# How does a nanobody fit the helices of a UspA domain?

An asparagine, set among the phenylalanines of one helix, lies at the heart of this binding site. The target is a UspA domain protein from Burkholderia, and the binder is a nanobody.

Target sequence: MYSLILTALDGSPSSEFAFNEAFMIASLAKASLLAISVVERAASPVDPGLPFAEVDTGRPGPQVVARALERARNICATYDVPCIARAVDSCGDGVAATIVRVAAEQGADLIVAGTRGTHGLHRHWLGSVAEQLMRTAGCPVLLVRLPAGLCGSTG

Starting binder: QVQLVESGGGSVQAGGSLRLSCAASGYTLSNYIVAWFRQAPGKGDERVAVIFVRYGITNYADSVKGRFTISQDNAKNTVYLQMNSLKPEDTALYYCASTLTILSLDNPENWGQGTQVTVSS

Predicted structure:
Amino acid sequence: MYSLILTALDGSPSSEFAFNEAFMIASLAKASLLAISVVERAASPVDPGLPFAEVDTGRPGPQVVARALERARNICATYDVPCIARAVDSCGDGVAATIVRVAAEQGADLIVAGTRGTHGLHRHWLGSVAEQLMRTAGCPVLLVRLPAGLCGSTG
Amino acid sequence: QVQLVESGGGSVQAGGSLRLSCAASGYTLSNYIVAWFRQAPGKGDERVAVIFVRYGITNYADSVKGRFTISQDNAKNTVYLQMNSLKPEDTALYYCASTLTILSLDNPENWGQGTQVTVSS
Repeated sequence: MYSLILTALDGSPSSEFAFNEAFMIASLAKASLLAISVVERAASPVDPGLPFAEVDTGRPGPQVVARALERARNICATYDVPCIARAVDSCGDGVAATIVRVAAEQGADLIVAGTRGTHGLHRHWLGSVAEQLMRTAGCPVLLVRLPAGLCGSTG
Repeated sequence: QVQLVESGGGSVQAGGSLRLSCAASGYTLSNYIVAWFRQAPGKGDERVAVIFVRYGITNYADSVKGRFTISQDNAKNTVYLQMNSLKPEDTALYYCASTLTILSLDNPENWGQGTQVTVSS
């Protein structure tokens, strides 16, 4: 059975629903849970001669990430699931590469991720992070889909 | 369209029992987490019981452990709270809530209207 399960949180409904699955597997397997939120620096460098500029990355801000990680720690403590929840700097490598690196460094034997990030309106079934995890991870990857109809606006 | 409806509240003497029901319509609880909350006069909300409906895994507040049992009937799309050995301090408005993710358990997205439970000495 698994001993260390890594899951990634980015504030999206897909990632949070995937957390349910990671949490439940960890609880049933008596495994530890490593919840990470990958922090990317802005894709475009800001002008160093100006105050730190707020570059819109289209992703949840640092406070949203910190809250998600805090909630993860609190829930795991409540249910006695050993858990580390922390932000991880991508260091320019992209989200999936960072997840794979952390999984290898920490010895995770399962990665649990959502199938989509914040792009629920796109026509792609599988987000670029999930696709890349499937290609490059050194351990099993469990992809978790949101139940049908929960985020749809076309009725 | 989506609704949670509580029932089963009422008045009972200390030591008695009640069973509350939380029925969902417009959506299926099978992928949801359901929690029972209560609000006593002059106090904040207390989450007393939680169930992961998909897995049947439960958790209880210390104040009700051993006396309250949360359970589910997926065929009826309903979650129950069996309350035994009731005490006057259990007097409160009881309401259920559902959320898709455990990370939102302290601010669930769907709430019922509540059902009053009164326990007399």

That asparagine, target N20, hydrogen bonds to the backbone of the binder's CDR3 loop. Numbering is sequential along each chain and follows no antibody scheme, and all substitutions are in the binder. Every structure and effect here comes from comparing computed models, with nothing measured.

## Trial 1: R54->Y and L103->I

R54 in CDR2 forms a salt bridge with target E21, while L103 in CDR3 nestles among target L9, E16, F19, R71 and A72. How do R54->Y and L103->I together change affinity?

Prediction: They probably lower it, so the starting design stays. Y54 finds no lasting partner. I103 gains target I75 and a backbone hydrogen bond to R71 but leaves L9 and A72. The lost salt bridge, the altered fit or both could be responsible.

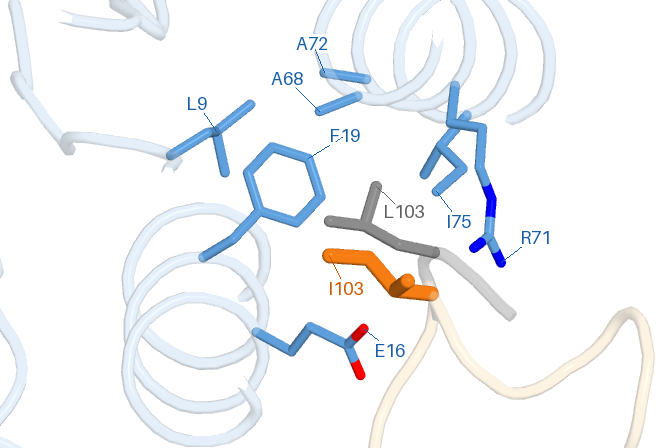
L103->I, with the old side chain gray, the new one orange and target residues, including L9, F19 and A72, blue. These views use one predicted model apiece and draw its polar contacts as dashes; the text goes by what most predictions agree on, which may be fewer bonds.

## Trial 2: T101->G

T101 in CDR3 rests against target E16 and hydrogen bonds to its backbone. Could T101->G cost the binder some of its grip?

Prediction: Yes, the modelled grip loosens, and threonine stays. Glycine only grazes target N20, and binder I102 slips off target Y79. Removing the side chain probably costs an anchor and makes the loop more flexible.

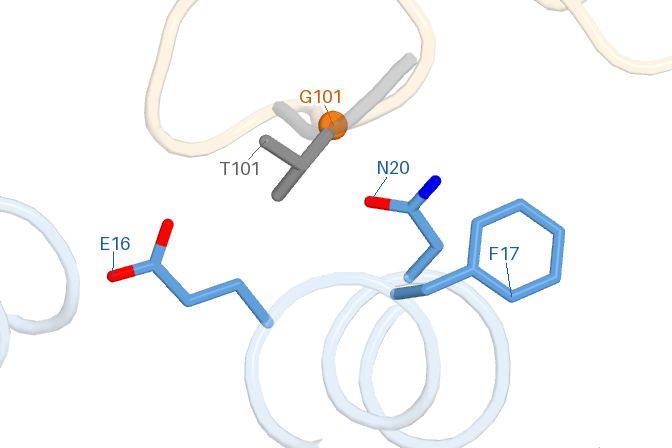
T101->G beside target E16, F17 and N20.

## Trial 3: I102->M

I102 in CDR3 sits against a hydrophobic patch of target F19, F23, I75 and Y79. For binding, is I102->M an upgrade or a downgrade?

Prediction: A computed downgrade, so it is dropped. Methionine keeps those partners and the backbone bond to target N20, against which it now also lies. The contacts do not explain the loss, though a flexible chain may fit less snugly than branched isoleucine.

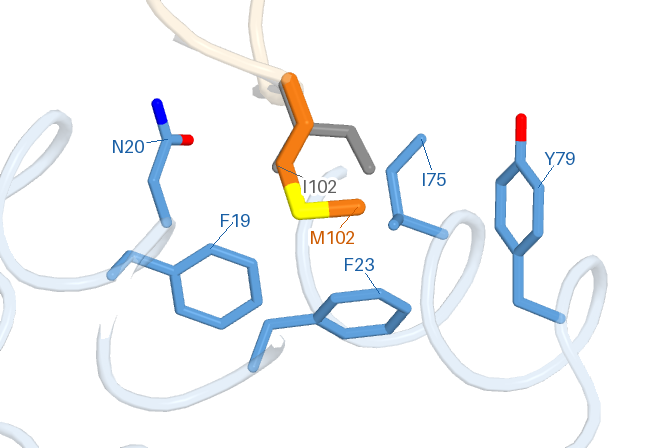
I102->M with target F19, N20, F23, I75 and Y79.

## Trial 4: I102->S

If we swap in I102->S, placing a small polar residue where isoleucine meets that same patch, does the binder hold on any differently?

Prediction: Yes, it is expected to lose much of its hold, and isoleucine stays. Serine touches only target I75, and the bond to N20 disappears. CDR2 picks up contacts with target L28 and Y79, which apparently cannot make up for the poorly covered patch.

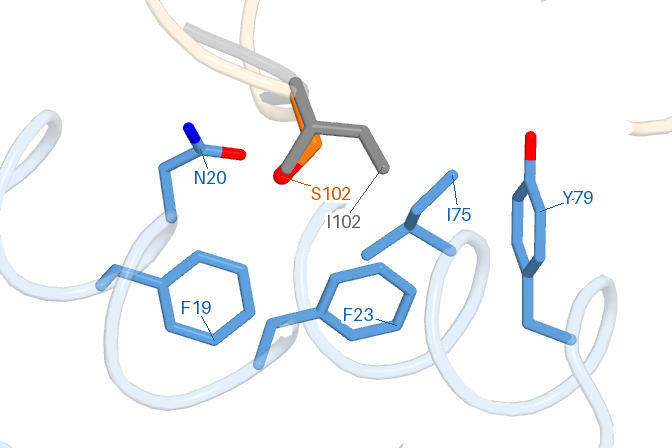
I102->S with target F19, N20, F23, I75 and Y79.

## Trial 5: I57->Y

I57 in CDR2 leans on target M24 and L28. Is I57->Y better, worse or the same for binding, compared with the best design so far?

Prediction: Better in the model, and Y57 is carried forward. Tyrosine keeps both partners and also touches and hydrogen bonds to target S27. Binder framework residue R47 gains a hydrogen bond to target Y79, while binder I102 loses touch with Y79. The gain could come from the local fit or from these wider shifts.

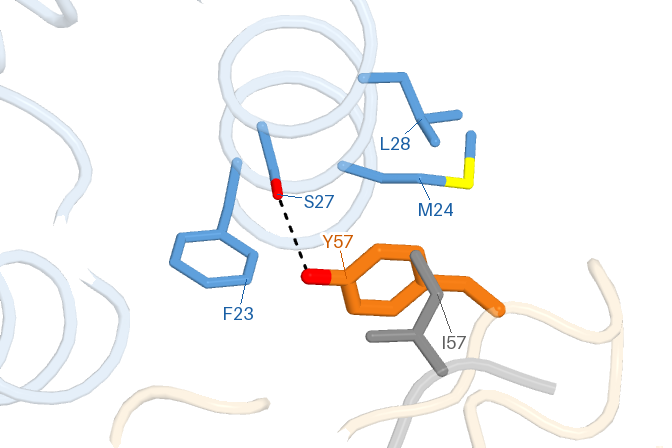
I57->Y beside target F23, M24, S27 and L28.

## Trial 6: I102->Q

I102 now contacts target F19, F23 and I75, with its backbone bonded to N20. Does I102->Q favor or disfavor binding?

Prediction: It strongly disfavors predicted binding and is set aside. Glutamine keeps these contacts, but binder R47 and T101 lose their hydrogen bonds and Y57 leaves target L28. Burying a polar amide among hydrophobic residues is probably costly even when it fits.

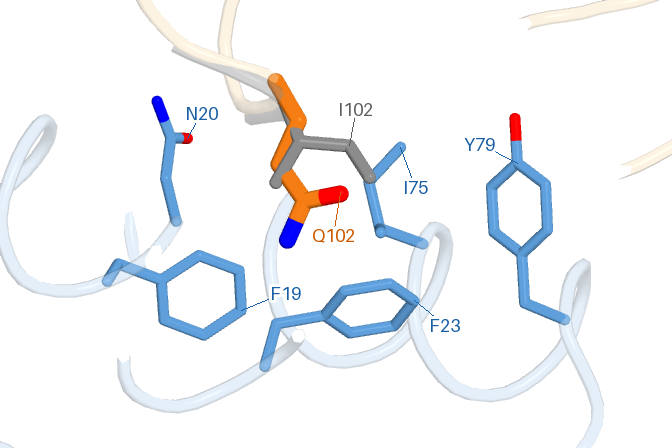
I102->Q with target F19, N20, F23 and I75.

## Trial 7: Y55->F and L103->N

Y55 in CDR2 touches target M24 and hydrogen bonds to E21, and L103 occupies the pocket by target L9 and A72. How do Y55->F and L103->N change affinity?

Prediction: They probably lower it sharply, and neither is kept. F55 stays against E21 and M24 without the hydrogen bond. N103 bonds to target E16 and R71 but gives up L9 and A72, while binder Y57 and T101 lose their hydrogen bonds. A polar residue in the pocket is a plausible cause, though the pair cannot be separated.

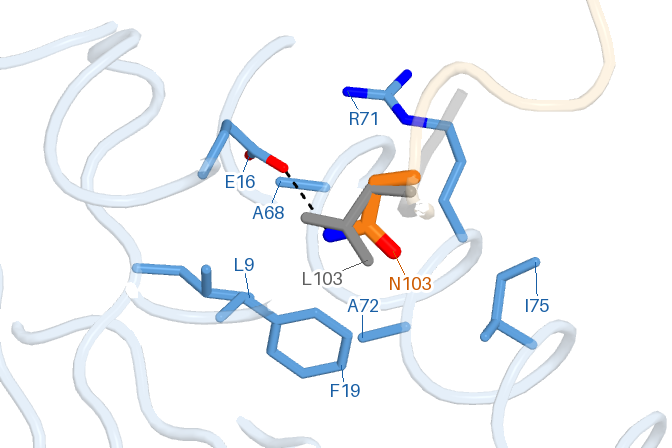
L103->N among target L9, E16, F19, R71 and A72.

## Trial 8: I102->R

Could I102->R, which puts a long, charged side chain where isoleucine meets target F19, F23 and I75, cost the binder some grip?

Prediction: Yes, the computed grip loosens greatly, and isoleucine remains. The variant cannot be placed reliably on the target, so its contacts are unknown. Arginine's charge and length presumably suit this nonpolar patch poorly.

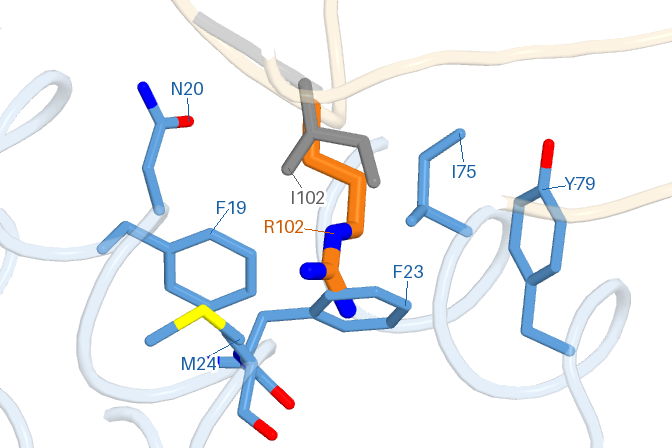
I102->R laid onto the earlier design's pose, with target F19, F23, M24, I75 and Y79.

## Trial 9: Y57->F

Y57 lies along target M24, S27 and L28 and hydrogen bonds to S27. For binding, is Y57->F an upgrade or a downgrade?

Prediction: Neither; it is modelled as a sideways move, and tyrosine stays. Phenylalanine loses the hydrogen bond, keeps the packing and adds target F23. The hydroxyl therefore seems dispensable.

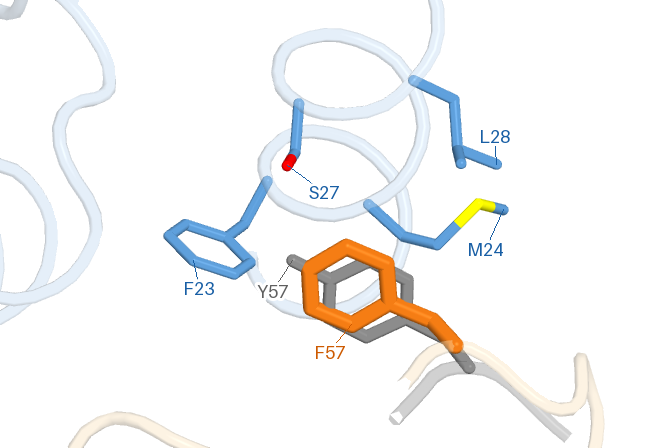
Y57->F beside target F23, M24, S27 and L28.

## Trial 10: L103->T

L103 reaches target L9 and A72 as well as E16, F19 and R71. With L103->T swapped in, does the binder hold on any differently?

Prediction: Yes, its predicted hold is far weaker, so leucine is retained. Threonine hydrogen bonds to E16 but falls short of L9 and A72, and binder T101 loses its own bond to E16. A new polar contact seems a poor trade for filling the pocket.

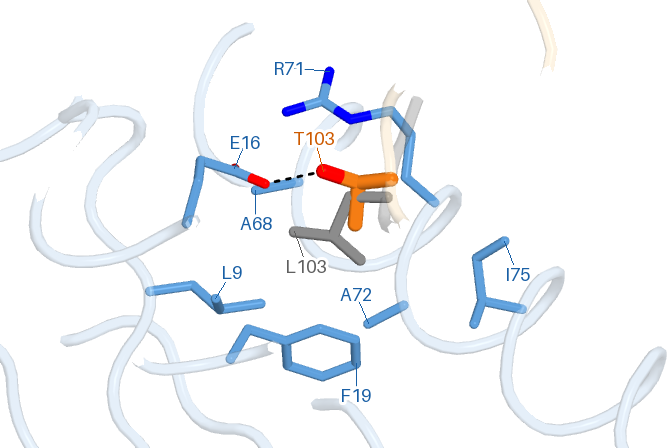
L103->T among target L9, E16, F19, R71 and A72.

## Trial 11: T101->Q

T101 touches target E16 and bonds to its backbone. Is T101->Q better, worse or the same for binding, compared with the best design so far?

Prediction: Worse in the model, and it is not kept. Glutamine still touches E16 but makes no hydrogen bond. Together with the glycine result, this suggests that threonine's compact shape and short reach to the backbone suit the spot.

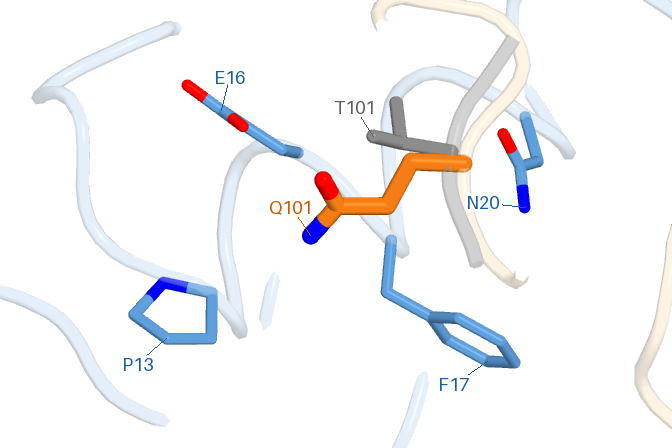
T101->Q near target P13, E16, F17 and N20.

## Trial 12: F52->N

F52 in CDR2 presses against target N20 and F23. Does F52->N favor or disfavor binding?

Prediction: It heavily disfavors computed binding, so phenylalanine stays. Asparagine loses both partners and merely brushes target M24. The large nonpolar ring probably covers a stretch of helix that a short amide cannot.

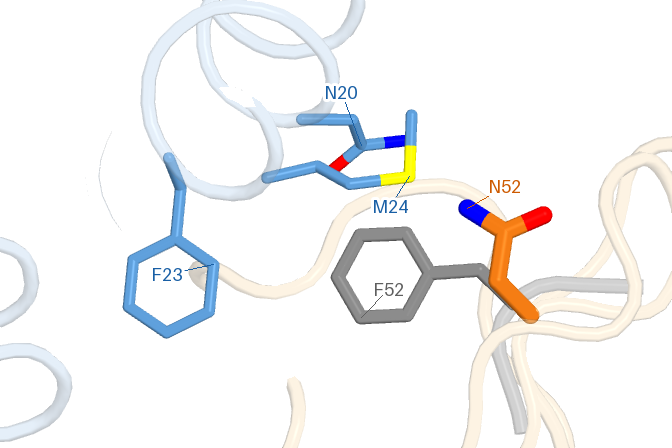
F52->N facing target N20, F23 and M24.

## Trial 13: Y32->F and Y57->S

Y32 in CDR1 touches target L150, and Y57 spans target M24, S27 and L28. How do Y32->F and Y57->S change affinity?

Prediction: They probably leave it about unchanged, and neither is adopted. F32 hardly reaches L150, and S57 keeps only M24. Binder R47 loses its bond to target Y79, while binder R54 regains a salt bridge with target E21. Such shifts may offset one another, but a ring at position 57 does not appear essential.

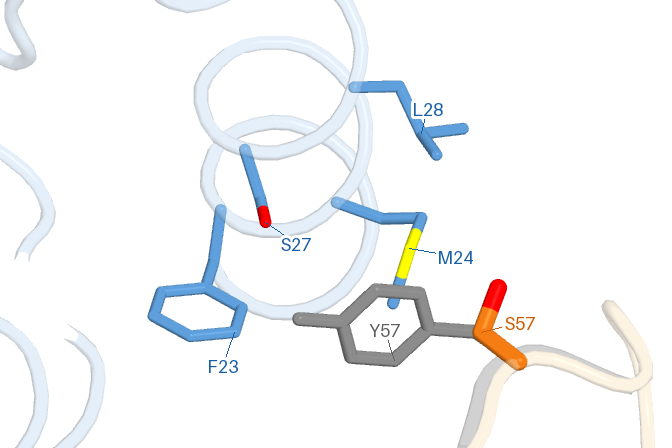
Y57->S beside target F23, M24, S27 and L28.

## Trial 14: V50->I

V50 in CDR2 makes only glancing contact with target Y79. Could V50->I cost the binder some of its grip?

Prediction: No, the modelled grip tightens, and I50 joins the best design so far. Isoleucine settles against Y79. Its extra carbon probably closes a small gap beside the aromatic ring while preserving valine's branched shape.

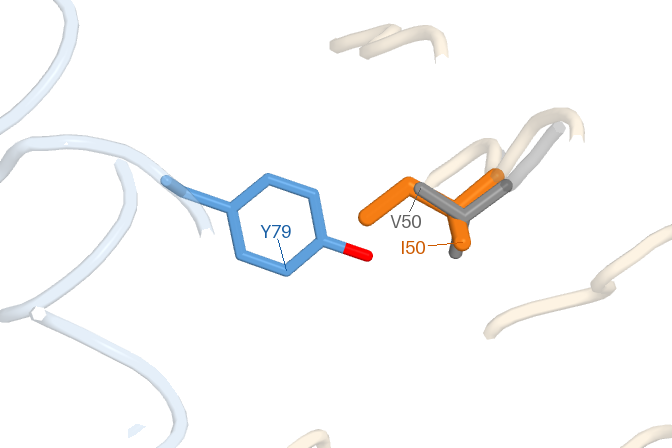
V50->I next to target Y79.

## Trial 15: Y55->T and T99->E

Y55 lies against target E21 and M24 and hydrogen bonds to E21, whereas T99 in CDR3 has no stable target contact. For binding, is Y55->T with T99->E an upgrade or a downgrade?

Prediction: An expected upgrade, and both are kept. T55 touches only M24, and E99 still has no steady partner. Binder R47 trades its bond to target Y79 for one to the backbone of T78 and lies against both, while binder N31 leaves target F17. The benefit may be indirect, and neither substitution can be credited alone.

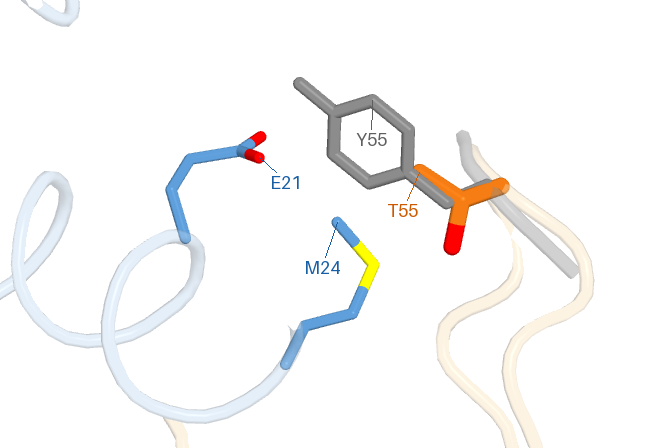
Y55->T beside target E21 and M24.

## Which design comes out best?

The design from trial 15 is the overall best. It carries V50->I, Y55->T, I57->Y and T99->E, and is predicted to bind far better than the start, with a confidently modelled interface.

Final binder: QVQLVESGGGSVQAGGSLRLSCAASGYTLSNYIVAWFRQAPGKGDERVAIIFVRTGYTNYADSVKGRFTISQDNAKNTVYLQMNSLKPEDTALYYCASELTILSLDNPENWGQGTQVTVSS

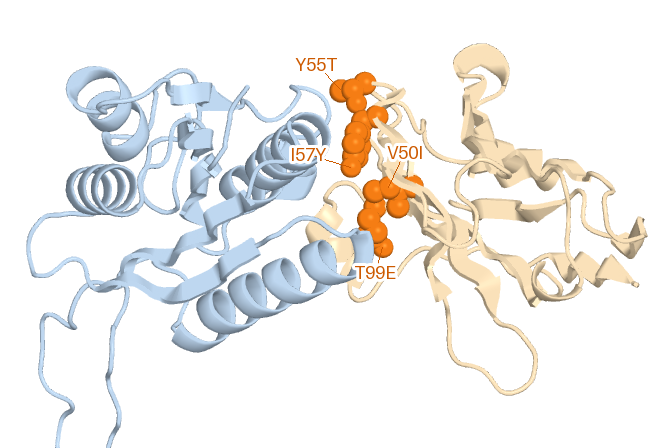
The whole final complex, with the target pale blue, the binder pale orange and side chains that differ from the start as orange spheres.

## What does this target want from a binder?

The predictions favor closely fitted hydrophobic side chains around the backbone hydrogen bonds to target N20. In CDR3, that means isoleucine at 102 against target F19, F23 and I75, and leucine at 103 reaching target L9 and A72. Threonine is preferred at 101, although its hydrogen bond is absent from the final model.

In CDR2, they favor phenylalanine at 52 against target F23 and isoleucine at 50 against target Y79. Position 57 is more tolerant: tyrosine improves on isoleucine, but phenylalanine does about as well, as does serine when paired with F32. T55 and E99 are supported only as a pair, and the salt bridge from binder R54 to target E21 is never tested alone.

The predictions argue against polar or charged residues at 102, short polar ones at 52 or 103, and glycine or glutamine at 101. Even methionine falls short at 102, so shape appears to matter alongside hydrophobicity, and added hydrogen bonds at 103 do not seem to repay lost packing.